Variants of a minibinder against ferredoxin-thioredoxin reductase

The target is the catalytic chain of ferredoxin-thioredoxin reductase from Synechocystis sp.

Target sequence: MTSSDTQNNKTLAAMKNFAEQYAKRTDTYFCSDLSVTAVVIEGLARHKEELGSPLCPCRHYEDKEAEVKNTFWNCPCVPMRERKECHCMLFLTPDNDFAGDAQDIPMETLEEVKASMA

Starting binder sequence: NERELKRADEFIRQFRPYGVDIHLLAGLLYIVRQFLRRYSERDAERAFRLLIERFMGKSERERERGEREVRRILTEREAERLLRAFRRRFQ

Computed backbone of the complex, before any changes:
């Protein structure tokens, strides 16, 4: 196992813990299909590694470094904090058609998604 | 489920020439699959391709074709929801 792999797993676990805690704190739920959840958490981890901040992975940006400094789309983004509007379908209110009943996700599921994208 | 992840990864890599981050492509594909969960995987992937053309197509004609074709294969409500969802992500 390389030091890059070890560091990537630490960041992935940190983003998993953040997402789980934030969902619980805000009374929001992960998607009924945890594959959506896993891809988004992996994206947050990658942006944290590459940019230093968990910039929303579900948007197209012309300049990610500028967006990180702007902070608006750093997770939890302004739309999520102000009106529980998550463009990634990571944090869903209970009345959302796509909301599941989970606020936790297995680390193994995240590792499988990460491996599939390597 | 591992087979689904591998197939999805192979599929989204076709779209790298559009200049869209591979992780965004993966997220978008799974979101489309959620919106279209009653559709076959093949039909969801077809819709995904048309949506990418609508927002990342090289010409206005290609982008208009993407929107027209996705509206032909989906209901008006489904098309409106997906087009809105994609638009927000490319603004």
């Amino acid at each position: 196992m390389t030091s890059s792999d070890t560091q990537n797993n630490k960041t992935l676990a940190a983003m998993k813990n953040f997402a789980e805690q934030y969902a619980k704190r805000t009374d929001t739920y992960f998607c009924s299909d945890l594959s959506v959840t896993a891809v988004v958490i992996e994206g947050l981890a990658r942006h944290k590694e590459e940019l230093g901040s968990p910039l929303c992975p579900c948007r197209h940006y012309e300049d990610k470094e500028a967006e990180v400094k702007n902070t608006f789309w750093n997770c939890p983004c302004v739309p999520m904090r102000e009106r529980k509007e998550c463009h990634c379908m990571l944090f869903l209110t209970p009345d959302n058609d796509f909301a599941g009943d989970a606020q936790d996700i297995p680390m193994e599921t995240l590792e499988e998604v990460k491996a599939s994208m390597a | 489920n591992e087979r689904e992840l591998k197939r999805a990864d192979e599929f989204i890599r076709q779209f790298r020439p559009y200049g869209v981050d591979i992780h965004l492509l993966a997220g978008l594909l799974y979101i489309v699959r959620q919106f279209l969960r009653r559709y076959s995987e093949r039909d969801a992937e077809r819709a995904f391709r048309l949506l990418i053309e609508r927002f990342m197509g090289k010409s206005e004609r290609e982008r208009e074709r993407g929107e027209r074709e996705v509206r032909r294969i989906l209901t008006e409500r489904e098309a409106e929801r997906l087009l809105r969802a994609f638009r927000r992500r490319f603004q």

Every structure and outcome here is a computed prediction, not the result of an assay.

1. The first mutant makes two swaps in the starting binder, F35W and M56S. F35 in helix 2 rests against target F98, and M56 in helix 3 grazes target H60. Compared with the start, the mutant is predicted to be far worse, so the start remains the working design. The binder can no longer be placed on the target with confidence. Tryptophan may be too bulky, or serine may remove support that methionine provides, but the two effects cannot be separated.

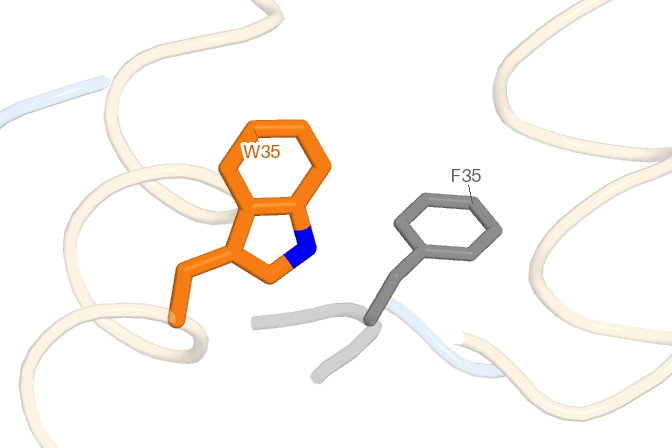
F35W, with the old binder laid onto the new pose, shows the old side chain in gray and the new in orange; target residues, blue in close-ups, are too distant to appear. The close-ups each come from a single predicted structure, whose polar contacts are dashed; the description keeps to bonds found in a majority of the models.

2. This mutant combines F35Y with R88A. F35 contacts target F98, while R88 in helix 5 forms a salt bridge with target E85, leans on H87 and hydrogen-bonds through its backbone to R59. When both swaps are applied, binding is expected to strengthen, and this becomes the working design. Y35 keeps the aromatic contact and A88 keeps only the backbone bond. Elsewhere, binder I22 gains target M117, and binder H23 gains target V39 and G43 while losing its bond to R46. The binder may sit more favorably overall, though neither swap can take sole credit.

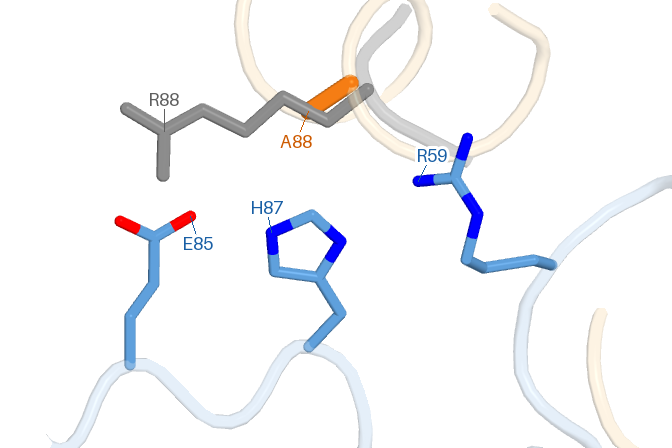
R88A is shown with target R59, E85 and H87.

3. Next come E2S and Y35R. E2 in helix 1 has no stable partner on the target, and Y35 lies against target F98. With these swaps, predicted binding comes out slightly stronger than for the working design, and both are carried forward. S2 also lacks a partner. R35 keeps target F98 and adds a salt bridge to D97, which binder R81 now joins. Arginine suits an aromatic residue next to an acid because it can both pack and pair charges, but the small gain could come from either swap.

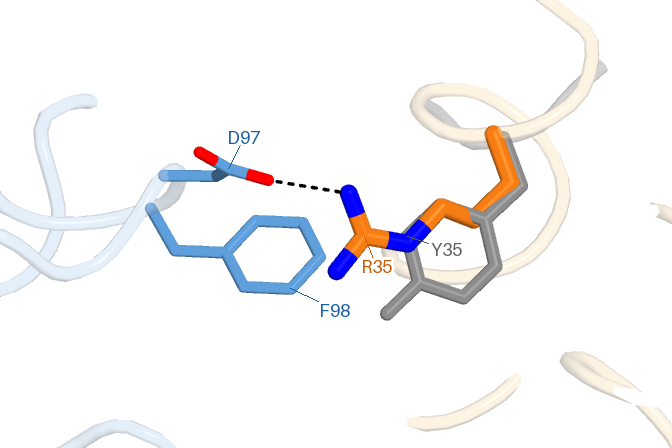
Y35R is shown with target D97 and F98.

4. L5S and R13M both alter helix 1. L5 touches target V113, and R13 lies against target M117 while hydrogen-bonding to the backbone of S116 and M117. The prediction marks this as probably a neutral change, and the working design stays. Neither new side chain holds a steady contact. New hydrogen bonds from binder N1 to the target E112 backbone and from binder Q91 to target R59 may compensate, or the lost contacts may be worth little.

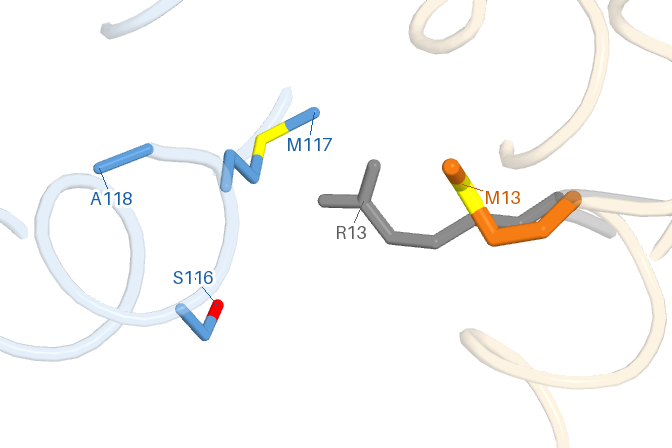
R13M is shown with target S116, M117 and A118.

5. I31F changes a helix 2 residue that sits against target M89 and F98. Relative to the working design, the mutant is computed to be equivalent, and it is not kept. F31 meets the same two residues, while binder Y30 loses target M89 and binder R13 loses its backbone partners. This hydrophobic patch seems to accept a ring without rewarding the extra size.

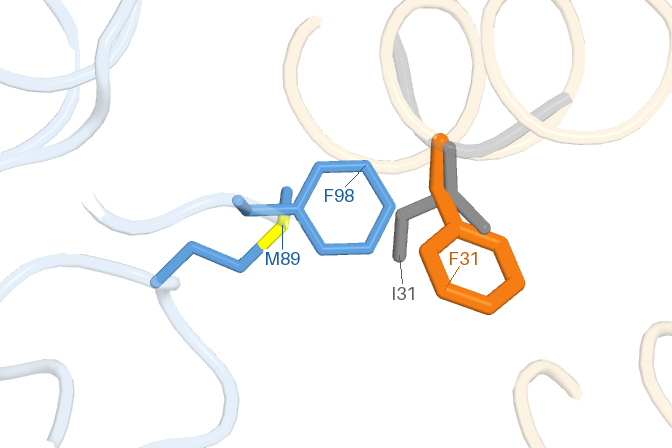
I31F is shown with target M89 and F98.

6. This mutant carries R35Y and A88E. R35 pairs with target D97 and touches F98, and the A88 backbone bonds to target R59. When the swaps are applied, predicted binding should stay much the same, so neither is adopted. Y35 retains target F98, but both salt bridges to D97 disappear. E88 preserves the bond to target R59, as is reasonable for a contact made by the main chain.

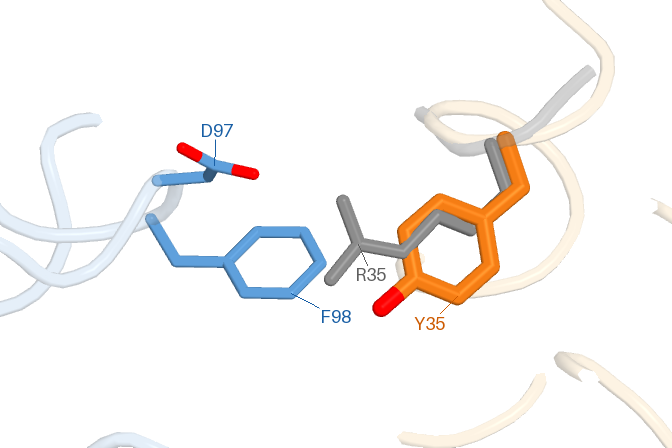
R35Y is shown with target D97 and F98.

7. R81H replaces the helix 5 arginine that forms a salt bridge with target D97. With histidine there, modelled binding comes out about equal, and the working design keeps R81. The shorter, mostly uncharged H81 finds no lasting contact. The bridge appears dispensable, perhaps because binder R35 already pairs with the same acid.

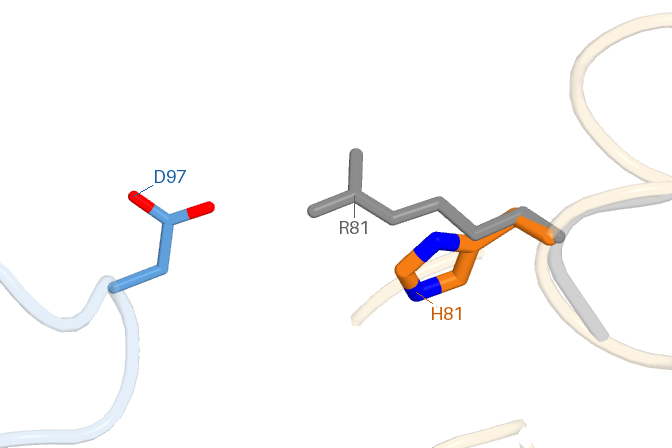
R81H is shown with target D97.

8. R13Q changes the side chain that touches target M117 and bonds to the backbone of S116 and M117. By prediction this is probably a neutral swap, and it is left behind. Q13 has no steady hold on the target, while binder L5 picks up target S35. Together with mutant 4, this suggests that the R13 hydrogen bonds add little, possibly because water satisfies the same backbone groups nearly as well.

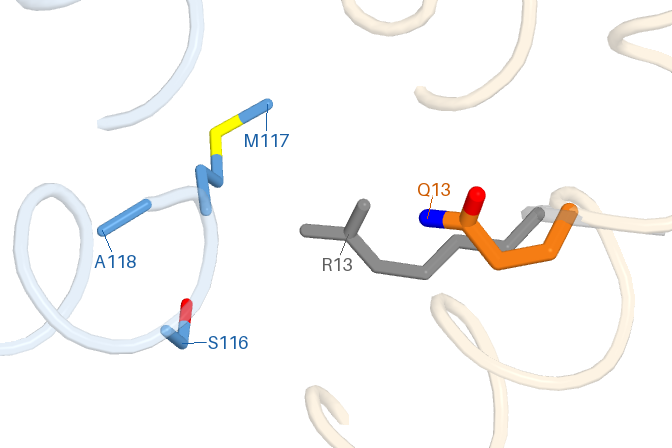
R13Q is shown with target S116, M117 and A118.

9. G19V is paired with H23T. G19, in a loop, only brushes target H60. H23 in helix 2 nestles among target V39, G43, R46, P57 and M117, with hydrogen bonds to E42 and the G43 backbone. Against the working design, the pair is predicted to be equivalent and is not retained. V19 has no stable contact, while T23 touches target V39, V40 and P57 and bonds to R46. Binder L5 also gains target V39 and M117, so one set of contacts may be standing in for another.

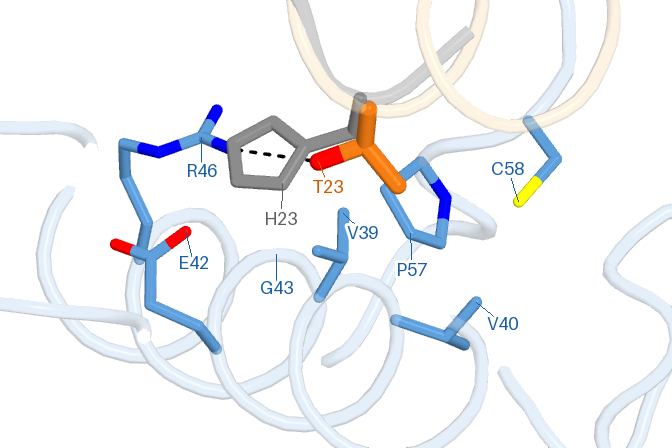
H23T is shown with target V39, V40, E42, G43, R46, P57 and C58.

10. E4L and A88L place leucines near opposite ends of the binder sequence. E4 has no regular target contact, and A88 offers only its backbone bond to target R59. When both are applied, binding is expected to hold about level, and the working design stands. L4 reaches target S35 and V36, and L88 keeps the backbone bond. Any benefit from the added packing may be offset as binder R13 loses its hydrogen bonds and binder I22 leaves target M117.

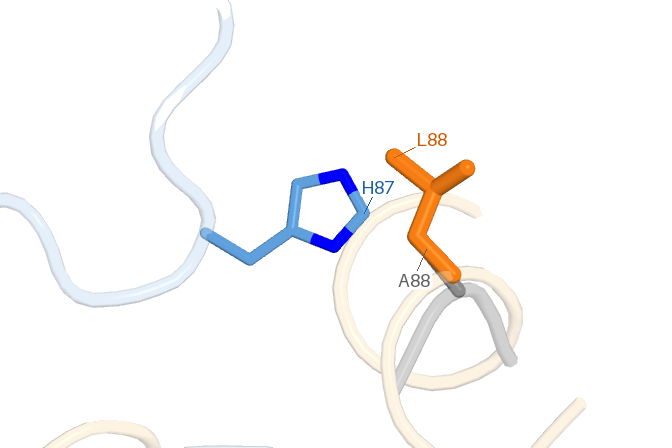
A88L is shown with target H87.

11. Here the swaps are H23Y and A88R. H23 occupies the site around target V39 and P57, bonding to E42 and the G43 backbone, while A88 bonds to target R59. With this pair, computed binding comes out about equal to that of the working design, which is retained. Y23 keeps the packing without the hydrogen bonds, and R88 adds target H87 to its backbone contact. Position 23 apparently does not depend on the particular bonds that histidine makes.

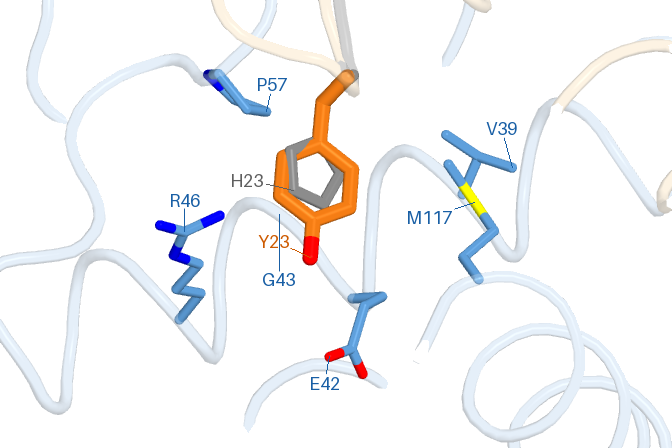
H23Y is shown with target V39, E42, G43, R46, P57 and M117.

12. I12V trims one carbon from a helix 1 residue with no consistent target contact. The change is modelled as probably neutral and is not carried forward. V12 likewise stays off the target, although binder S2 gains contact with target E112 and binder R13 loses its bond to target S116. So conservative a swap outside the interface plausibly disturbs little.

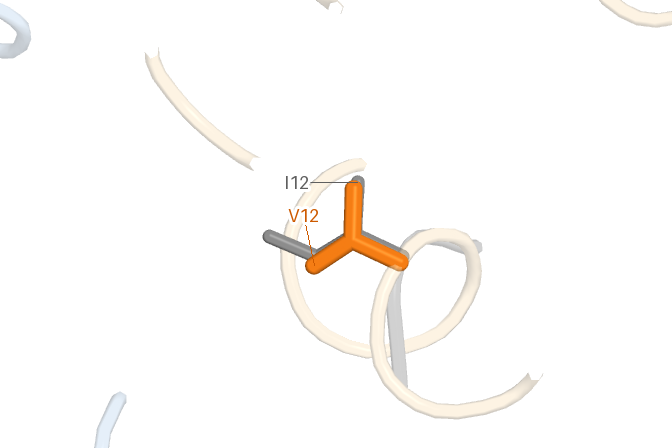
I12V is shown with no target residue near enough to draw.

13. R35Y is now made alone, replacing the arginine that engages target D97 and F98. Set beside the working design, this mutant is predicted to be equivalent, and R35 stays. Y35 still lies against target F98, while binder R81 keeps its bridge to target D97. The single swap suggests that the R35 salt bridge contributes little by itself, which cautions against crediting it with the slight gain in mutant 3.

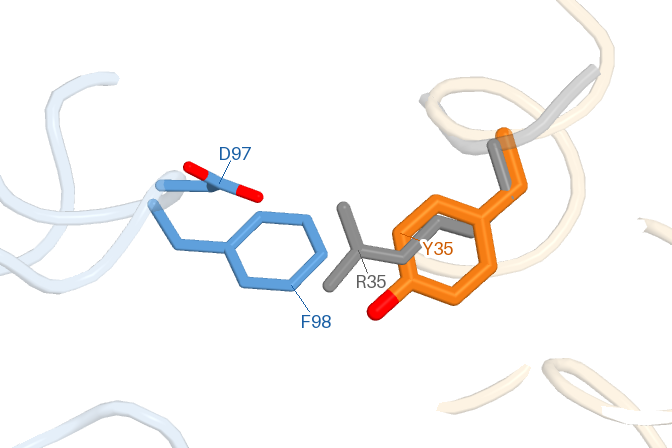
R35Y is shown beside target D97 and F98.

14. This mutant combines I22Y and F90N. I22 in helix 2 touches target M117, and F90 in helix 5 rests on target H60. When the two are applied, binding is predicted to weaken sharply, and the working design stays. No reliable bound arrangement emerges, so new contacts cannot be assigned. Tyrosine may crowd position 22, or the small, polar asparagine may fail to replace a ring against target H60. Either or both could be responsible.

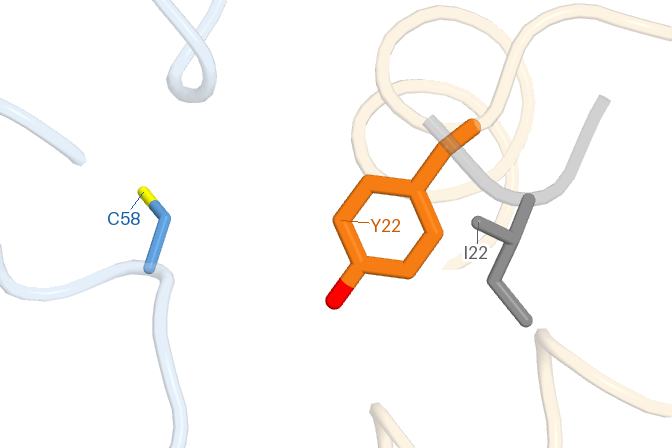
I22Y is shown with target C58, the old binder laid onto the new pose.

15. H23Y is tried with R89I. H23 sits among target V39, R46, P57 and M117 and bonds to E42 and G43. R89 in helix 5 shares a backbone-to-backbone hydrogen bond with target H60, and both touches target H87 and bonds to its backbone. With these swaps, predicted binding comes out far weaker than for the working design, and both are dropped. Y23 remains well packed and bonds to target R46, but I89 only skims target C58, R59, H60 and H87. Since mutant 11 tolerates H23Y, R89I is the likelier cause, though it is not tested alone. A short, branched side chain may be unable to hold this end of the helix against the target loops.

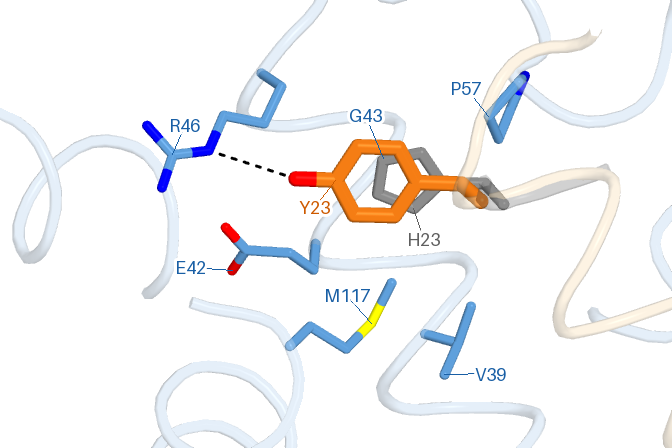
H23Y is shown among target V39, E42, G43, R46, P57 and M117.

16. L5R and Q91W alter helix 1 and the binder's C-terminus, where L5 contacts target V113 and Q91 contacts target R59. The prediction reads as probably neutral, and neither swap is kept. R5 lies against target S35 instead, and W91 bonds to target R59 through its backbone. Both positions seem permissive, and the large tryptophan ring finds no packing on the target.

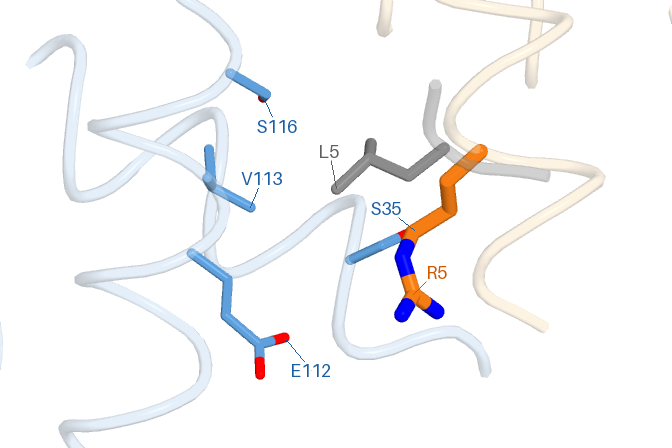
L5R is shown with target S35, E112, V113 and S116.

17. D9F replaces a helix 1 aspartate that makes only glancing contact with target S116 and M117. Against the working design, the mutant is predicted to be better, and it takes over that role. F9 settles against target V39, S116 and M117. Binder L5 and K6 gain target S116, and binder R13 adds a bond to the target A118 backbone, although binder I22 loses target M117. The gain belongs to this one swap, probably because a large hydrophobic ring covers a surface that a short, charged side chain matches poorly.

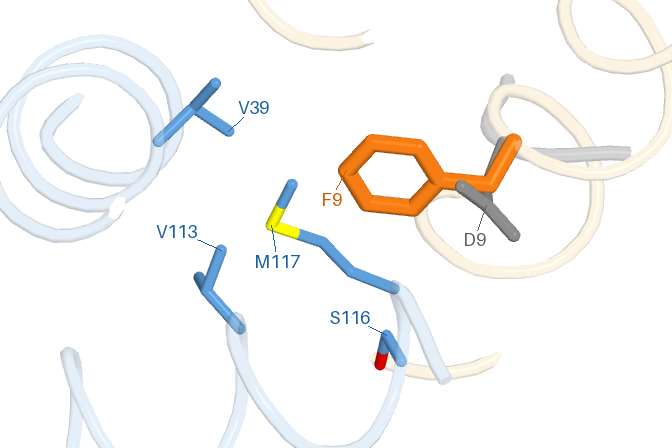
D9F is shown with target V39, V113, S116 and M117.

18. F9L is combined with L24Q. F9 covers target V39, S116 and M117, and L24 in helix 2 lies along target C58, R59 and H60. When these swaps are applied, binding is expected to weaken, so the working design stays. L9 keeps target S116 and M117 but misses V39. Q24 retains its packing and adds hydrogen bonds with the backbone of target P57 and H60. Reduced coverage at position 9, the cost of burying a polar amide at position 24, or both may outweigh those new bonds.

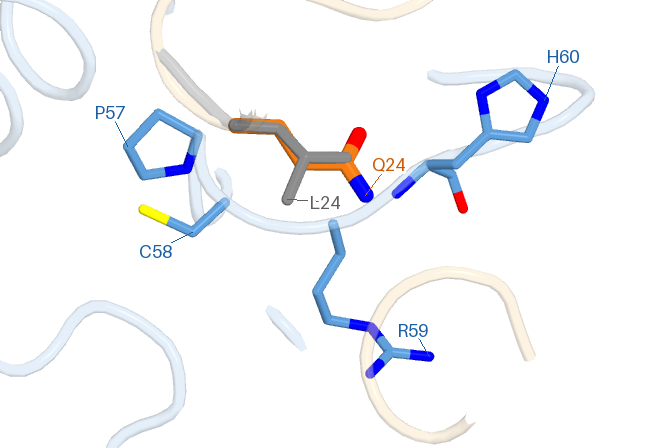
L24Q is shown with target P57, C58, R59 and H60.

The best design overall is mutant 17, which carries E2S, D9F, F35R and R88A relative to the start. It is predicted to bind far better than the start, with a confidently modelled interface.

Final binder sequence: NSRELKRAFEFIRQFRPYGVDIHLLAGLLYIVRQRLRRYSERDAERAFRLLIERFMGKSERERERGEREVRRILTEREAERLLRAFRARFQ

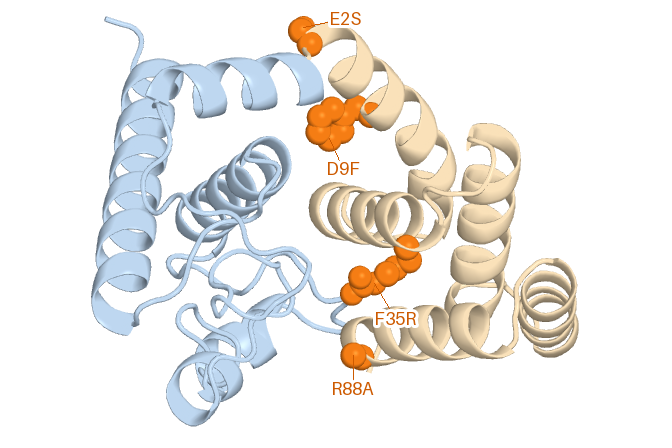
The whole final complex shows the target in pale blue and the binder in pale orange, with side chains that differ from the start as orange spheres.

The predictions favor a large hydrophobic side chain at binder position 9, where phenylalanine covers target V39, S116 and M117. They also favor keeping the binder's grip on the target loops around H60 and H87, with leucine at 24, arginine at 89 and phenylalanine at 90, although that evidence comes from paired swaps. Near target F98, binder position 31 accepts isoleucine or phenylalanine, and position 35 accepts arginine or tyrosine. Binder position 23 stays packed as histidine, threonine or tyrosine, and position 88 keeps its backbone bond with every side chain tried.

Individual salt bridges to target D97 and the hydrogen bonds of binder R13 appear optional, and extra hydrogen bonds do not guarantee better predicted binding. The combinations the predictions disfavor are F35W with M56S, I22Y with F90N, H23Y with R89I and, less severely, F9L with L24Q.